Mutating a minibinder against a Fusobacterium metallo-endopeptidase

An arginine on one of the target's strands stood out at this site, because it met the starting binder in two ways: through a hydrogen bond to a loop backbone and by lying against a phenylalanine. The target was an ImmA/IrrE family metallo-endopeptidase from Fusobacterium, and the binder was a helical design of 85 residues. Every structure and effect described here was computed, not measured.

Target sequence: MVDVINIPRRVKNLVDKWGTANPFSLCKYLGILIIYKDLGEIKGYSMKRLGKKLICINENLNEVDKLFTCAHEMGHLLCHNFEDLKFLKENTNLVNISSYENEANLFAKELLKDNQCWCRYSKINPKYWEIFR

Starting binder sequence: SKASKKALKEFKKELKSIVKEGKKNGQPGSFETVEALFSAYGKATKKLEKKEKKQAKKLLFAAMNEAPKQNKELEAAQAAESSSQ

Backbone model:
């Protein structure tokens, strides 16, 4: 049986510990390097190597999409084992990969739930409607 | 189209060069190598049609898996040397 990760509790503990829900501020406190590059249609990626963590955000995203992407990639870095994620992408069709992406989306949703700019934008933008379900 | 397929072939060649350069420099899974792979993808997708974009994404992730795998082997060797000191 796969262990169930309590995403809302992890987000609450993170916010309580650092006193902010801003993903860019949290990355600074957590020592997560943020870089910006043109990634085509890829919104962002994250990487962990030798205890160091990095998030790359597609420079072409608007500010609200950058905000969500940062929070989403934090979800991967803080909640997922990258070896398992890489294996799932290579060896399974969609179900396990979809589960990890759903967890990262839930992490971002919980982290940004009180951010007015994102909440307003996500309510009117169809690409985020699946996340609210 | 011929242009999209040519761009995909050039992208594949560029990915191989990036991975080879990282390996040559002893950094086959470094942040710099992975960043270069994604940057190459970003440039290439501007010239690719839907079918070639799907193939390019597969090639990108294959190159990413190769780079981290090689780096893990190097890290294991380095860790073994450090613990013997």
């Amino acid at each position: 049986m796969v262990d169930v990760i309590n995403i809302p509790r992890r987000v609450k503990n993170l916010v309580d510990k650092w006193g902010t829900a801003n993903p860019f501020s949290l990355c600074k406190y957590l020592g997560i390097l943020i870089i910006y590059k043109d990634l085509g249609e890829i919104k962002g990626y994250s990487m962990k190597r030798l205890g160091k963590k990095l998030i790359c955000i597609n420079e072409n995203l608007n500010e609200v999409d950058k905000l969500f992407t940062c929070a989403h990639e934090m979800g991967h870095l803080l909640c997922h084992n990258f070896e398992d994620l890489k294996f799932l992408k290579e060896n399974t069709n969609l179900v396990n990969i979809s589960s990890y992406e759903n967890e990262a989306n839930l992490f971002a949703k919980e982290l940004l739930k009180d951010n007015q700019c994102w909440c307003r934008y996500s309510k009117i933008n169809p690409k985020y409607w699946e996340i609210f379900r | 189209s011929k242009a999209s397929k040519k761009a995909l072939k050039e992208f594949k060649k560029e990915l191989k060069s990036i991975v080879k350069e990282g390996k040559k420099n002893g950094q086959p899974g470094s942040f710099e190598t992975v960043e270069a792979l994604f940057s190459a993808y970003g440039k290439a997708t501007k010239k690719l049609e839907k079918k070639e974009k799907k193939q390019a994404k597969k090639l990108l992730f294959a190159a990413m898996n190769e780079a981290p795998k090689q780096n893990k082997e190097l890290e294991a060797a380095q860790a073994a040397e450090s613990s013997s000191q």

Each mutant was made from the parent, meaning the best design at that point.

Glutamine in place of Phe31, on the binder's second helix, reduced predicted affinity for the target. The phenylalanine had nestled among the target's Met47, Arg49, Lys52 and Leu54, whereas the mutant could not be placed reliably. Those side chains offered plenty of hydrocarbon, including the stems of the arginine and lysine, which probably suited a ring better than a polar amide. Phe31 stayed.

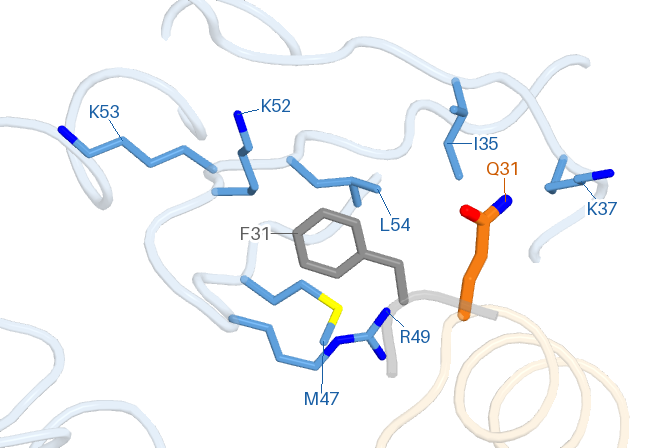
Glutamine (orange, the new side chain) in place of Phe31 (gray, the old), with target residues including Met47, Arg49, Lys52 and Leu54 in blue. Each close-up shows one of several predicted models, with close polar atoms joined by dashes; some don't hold up in repeat predictions, and the text doesn't count them.

For lysine in place of Glu35 together with arginine in place of Glu75, the computed verdict was inconsequential. On the second helix, Glu35 had formed a salt bridge with target Lys37, while the new lysine leaned on target Ile35. Binder Val34 also lost its contact with target Tyr45. Position 75, on the third helix, made no lasting contact in either form. The salt bridge seemed dispensable here, and neither mutation was kept.

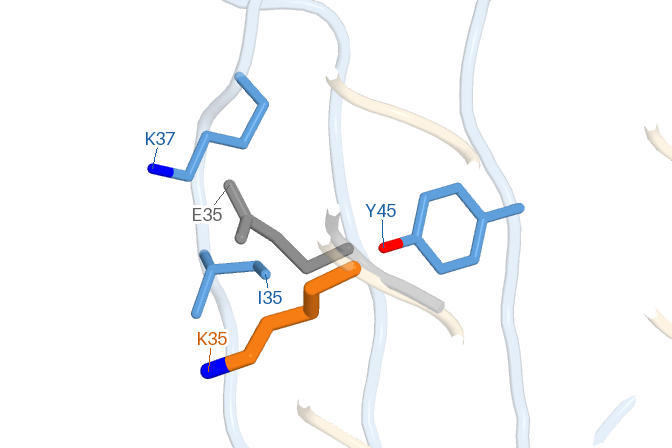
Lysine in place of Glu35, with target Ile35, Lys37 and Tyr45.

With leucine in place of Tyr41, on the second helix, modelled affinity went down. The tyrosine had hydrogen bonded to target Glu41 and rested against Ile42 in the same loop, but the mutant found no convincing binding position and was dropped. Leucine lacks both the flat ring and the hydroxyl, so hydrophobicity alone was apparently not enough.

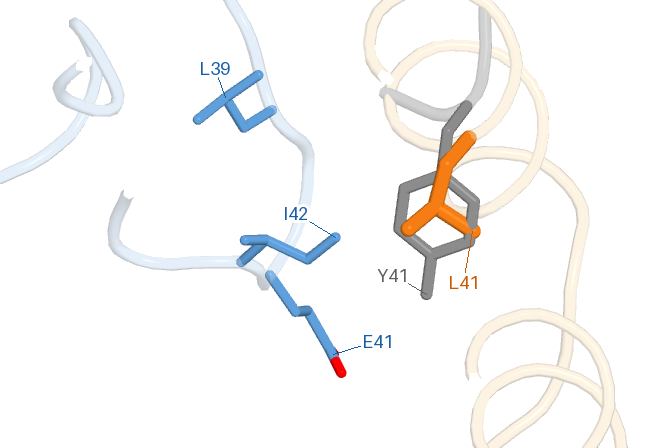
Leucine in place of Tyr41, with target Leu39, Glu41 and Ile42.

Against the parent, the mutant with alanine in place of Pro68 was predicted to be the stronger binder. The proline had only grazed target Lys86, and the alanine only grazed Leu85. Elsewhere, binder Pro28 gained a backbone hydrogen bond to target Arg49. Proline interrupts helical hydrogen bonding, so removing it from the third helix may have let the whole binder seat better. This mutant became the parent.

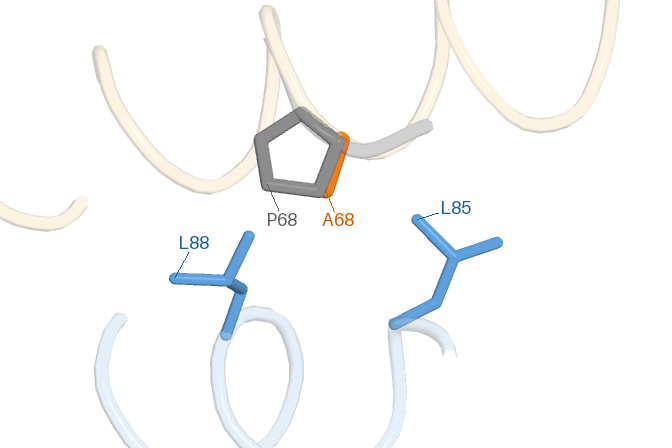
Alanine in place of Pro68, with the old binder overlaid on the new pose near target Leu85 and Leu88.

Alanine in place of Gly42, on the second helix, enhanced predicted affinity. Glycine had made only glancing contact with target Asp38, Leu39 and Gly40, while alanine settled against Asp38 and Leu39. The added methyl probably filled a small gap, and alanine's preference for helices may also have helped. The mutation was carried forward.

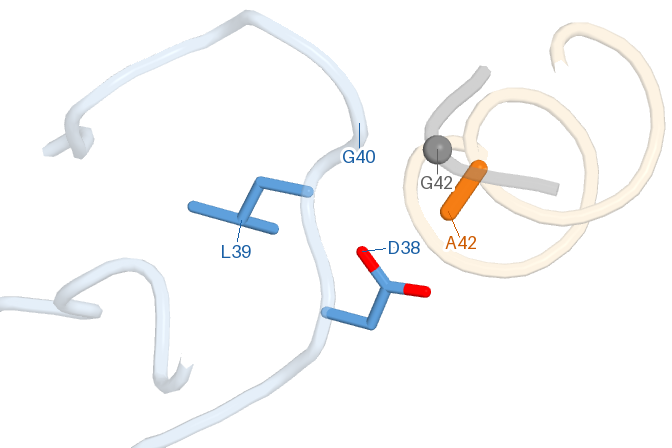
Alanine in place of Gly42, with target Asp38, Leu39 and Gly40.

Serine in place of Ala62, on the third helix, came out as inconsequential in the prediction. Alanine had just brushed target Asn91, and serine held no consistent contact, so its hydroxyl apparently found no partner. Ala62 remained.

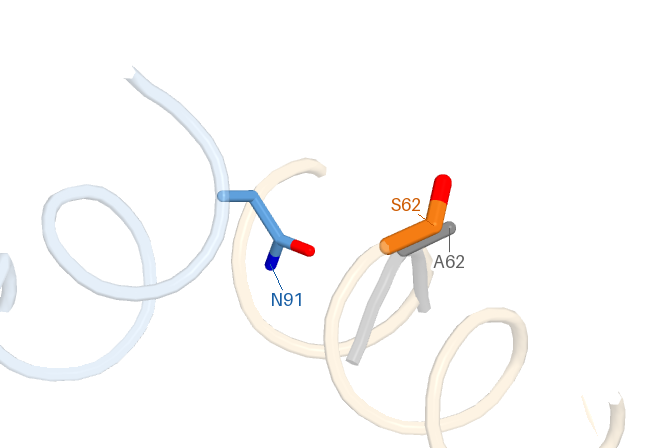
Serine in place of Ala62, with target Asn91.

With tryptophan in place of Tyr41 and glutamate in place of Lys57, expected affinity fell steeply. Tyr41 had been lying against target Leu39 and Ile42, and Lys57 had reached Ile42 from the third helix. The mutant had no dependable placement and was discarded. The larger ring might have been crowded, or the glutamate repelled by target Glu41, but the two effects could not be separated.

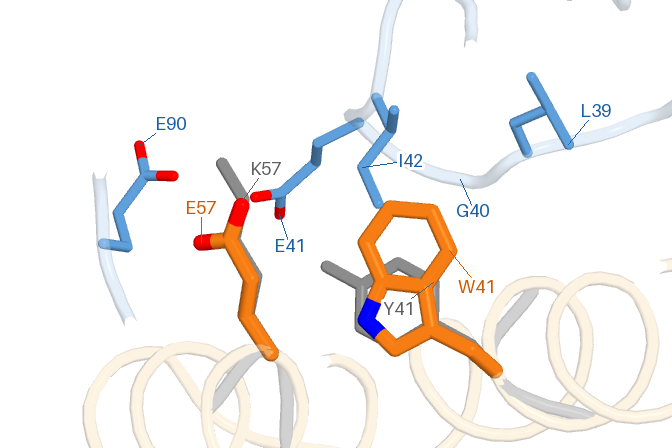
Tryptophan in place of Tyr41 and glutamate in place of Lys57, overlaid on the parent's pose near target Leu39, Glu41 and Ile42.

The mutant with glutamate in place of Ala68 was predicted to bind about as well as the parent. By then the alanine sat against target Asp84, whereas glutamate only skimmed target Arg49. This tolerance fitted the idea that losing proline had mattered more than any particular contact at this position. Ala68 was retained.

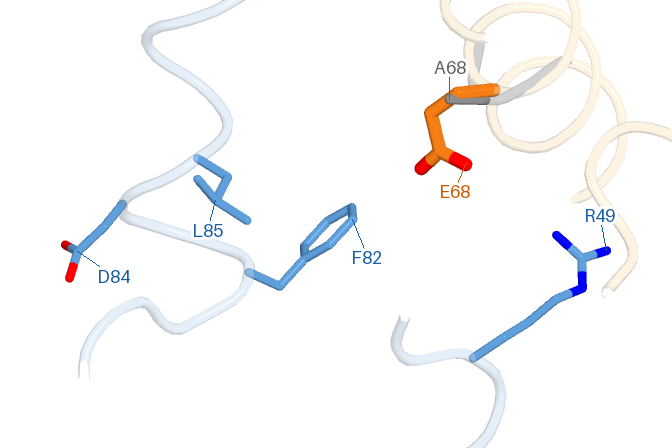
Glutamate in place of Ala68, with target Arg49, Phe82, Asp84 and Leu85.

Tyrosine in place of Phe61 and alanine in place of Met64, both on the third helix, together enhanced computed affinity. Phe61 had touched target Ile42 and Leu88, and tyrosine kept only Ile42. Met64 had lain against target Leu85 and Leu88, and alanine made no regular contact. These losses did not explain the gain, and neither mutation could be credited alone. Both went into the parent.

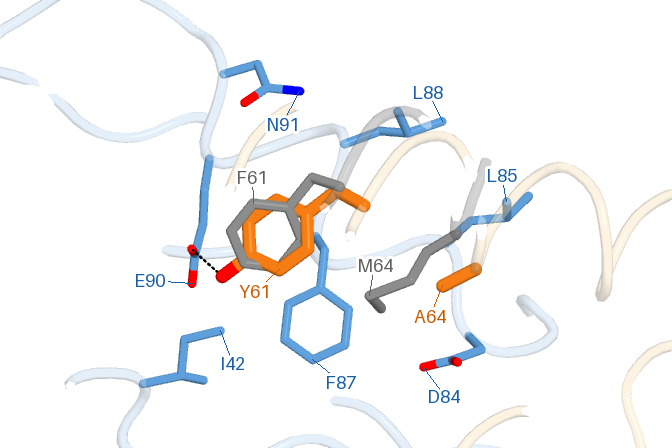
Tyrosine in place of Phe61 and alanine in place of Met64, with target Ile42, Leu85 and Leu88.

For phenylalanine in place of Tyr41, the predicted verdict was no real change. Phenylalanine gave up the hydrogen bond to target Glu41 and the contact with Leu39, but still lay against Glu41 and Ile42. Set beside the leucine result, this suggested that the aromatic ring counted for more than the hydroxyl. The parent kept its tyrosine.

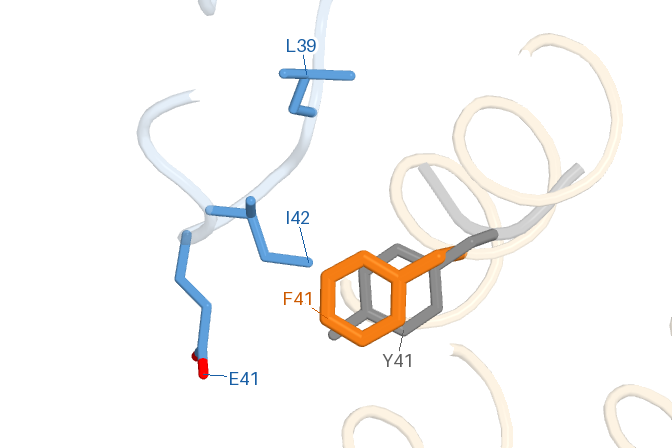
Phenylalanine in place of Tyr41, with target Leu39, Glu41 and Ile42.

With arginine in place of Tyr41, modelled affinity dropped sharply. The tyrosine had engaged target Leu39, Glu41 and Ile42, but no trustworthy complex emerged with arginine, so it was rejected. A positive charge near a glutamate can look attractive, yet a flexible, charged chain was probably a poor cover for the two hydrophobic neighbors.

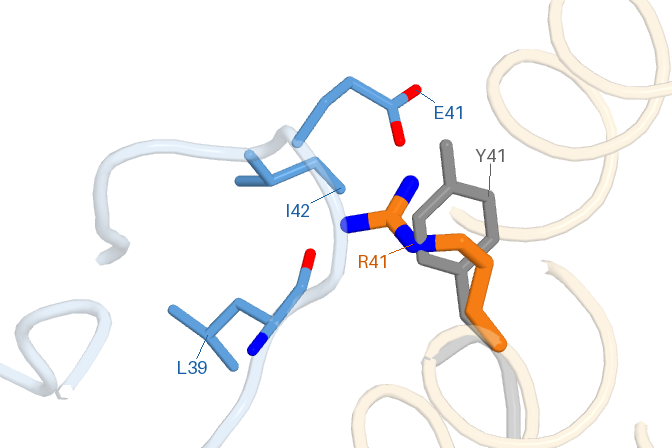
Arginine in place of Tyr41, overlaid on the parent's pose near target Leu39, Glu41 and Ile42.

Compared with the parent, the mutant with histidine in place of Glu35 was expected to be the weaker binder. Histidine still touched target Lys37 but formed no salt bridge. That loss was not a complete explanation, since the earlier double mutant with lysine here had lost the same bridge at no evident cost. Glu35 stayed.

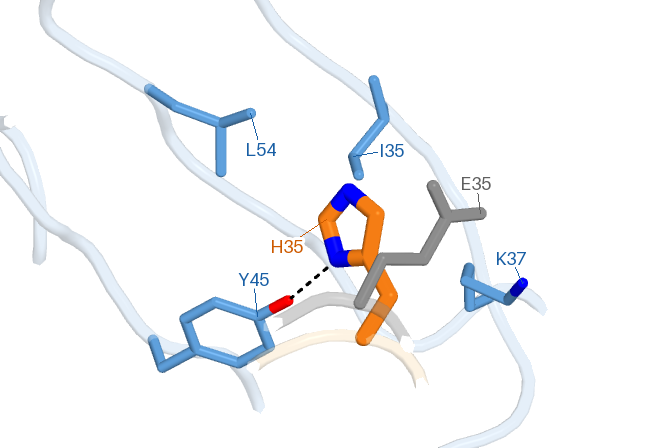
Histidine in place of Glu35, with target Ile35, Lys37, Tyr45 and Leu54.

Serine in place of Tyr61 reduced predicted affinity. It lost the tyrosine's contact with target Ile42 and came only faintly against target Lys89 and Thr92. A new contact between binder Val34 and target Leu85 did not compensate. Serine was probably too short to reach the isoleucine, and it was not adopted.

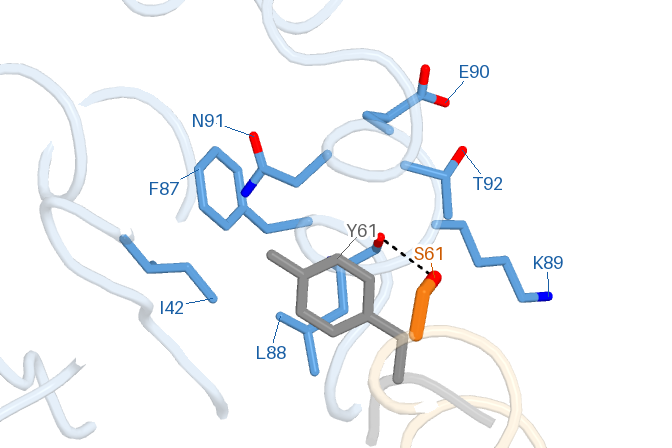
Serine in place of Tyr61, with target Ile42, Lys89 and Thr92.

Asparagine in place of Leu74, far along the third helix, was computed to be of little consequence. Leucine had scarcely reached target Arg49, and asparagine made no persistent contact. Binder Gly29 also lost its backbone hydrogen bond to Arg49, with no apparent penalty. The parent was left alone.

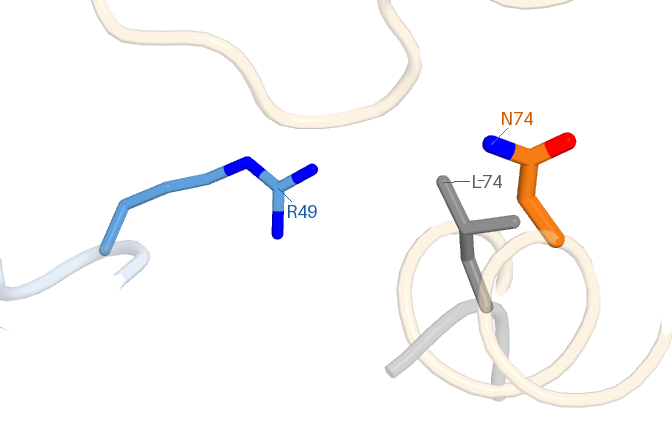
Asparagine in place of Leu74, with target Arg49.

With histidine in place of Tyr61 and lysine in place of Glu75, predicted affinity went down a long way. Position 61 traded target Ile42 for Phe87, and position 75 lost the contact that glutamate by then made with target Leu50. Uncovering the isoleucine could have hurt, as could adding positive charge near target Arg49, but the blame could not be divided. Both mutations were dropped.

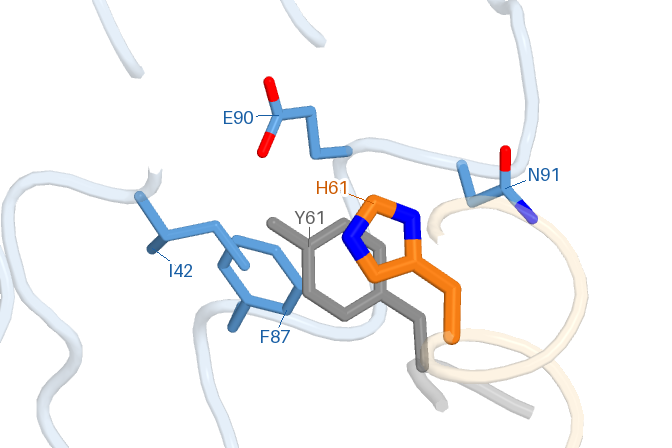
Histidine in place of Tyr61, with target Ile42, Phe87, Glu90 and Asn91.

The mutant with isoleucine in place of Glu35 and aspartate in place of Tyr41 was predicted to bind far more weakly than the parent. It removed both the charge partner of target Lys37 and the ring against target Leu39, Glu41 and Ile42, and it settled into no credible position. A short acid beside that glutamate was a plausible culprit, though it was not tested alone. The parent stood.

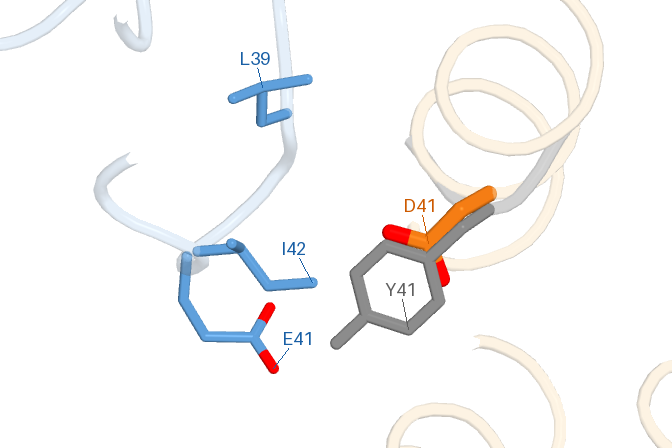
Aspartate in place of Tyr41, overlaid on the parent's pose near target Leu39, Glu41 and Ile42.

For glycine in place of Phe31 with phenylalanine in place of Tyr61, the computed verdict was strongly detrimental. Glycine kept only slight contact with target Met47 and Arg49 and lost Lys52 and Leu54. Phe61 still met target Ile42 and added Phe87 and Glu90. The missing ring at 31 seemed the likelier cause, given the glutamine result, but the pair did not isolate it. Neither mutation was kept.

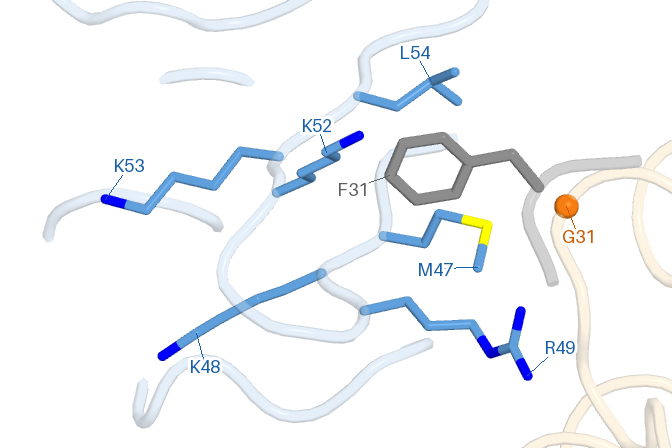
Glycine in place of Phe31, with target Met47, Arg49, Lys52 and Leu54.

The best design overall carried alanine in place of Gly42, Met64 and Pro68, and tyrosine in place of Phe61. It was predicted to bind far better than the starting design, and its interface was modelled with confidence.

Final binder sequence: SKASKKALKEFKKELKSIVKEGKKNGQPGSFETVEALFSAYAKATKKLEKKEKKQAKKLLYAAANEAAKQNKELEAAQAAESSSQ

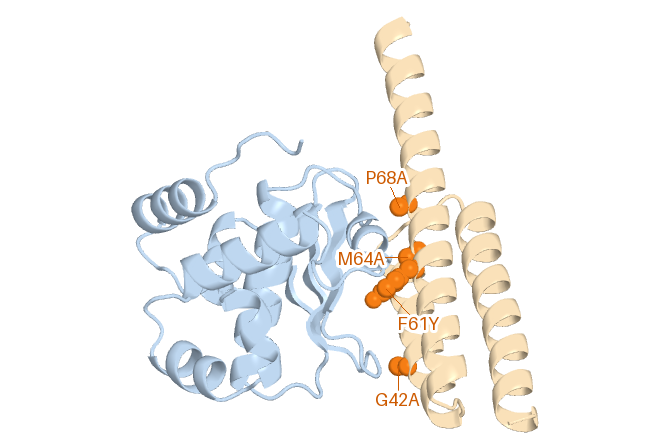
The final complex, with the target in pale blue, the binder in pale orange and the mutated side chains as orange spheres.

What the predictions favored was a set of aromatic side chains covering two patches of the target. Binder position 31 did best with phenylalanine against target Met47, Arg49, Lys52 and Leu54. Around target Ile42, they favored tyrosine or phenylalanine at binder position 41 and a ring that reached the isoleucine from 61, where the best design paired tyrosine with alanine at 64. Binder Val34 and Phe38 added hydrophobic contacts, and Lys46 paired with target Asp38, though none of the three was varied.

Around that core, the predictions preferred alanine to glycine at 42 and a helix-friendly residue to proline at 68. Glutamate at 35 was never bettered, while 62 and 74 tolerated the polar residues tried. They argued against histidine at 35, against a small polar residue at 61, against removing the ring at 31 and, above all, against exchanging the ring at 41 for a charged side chain.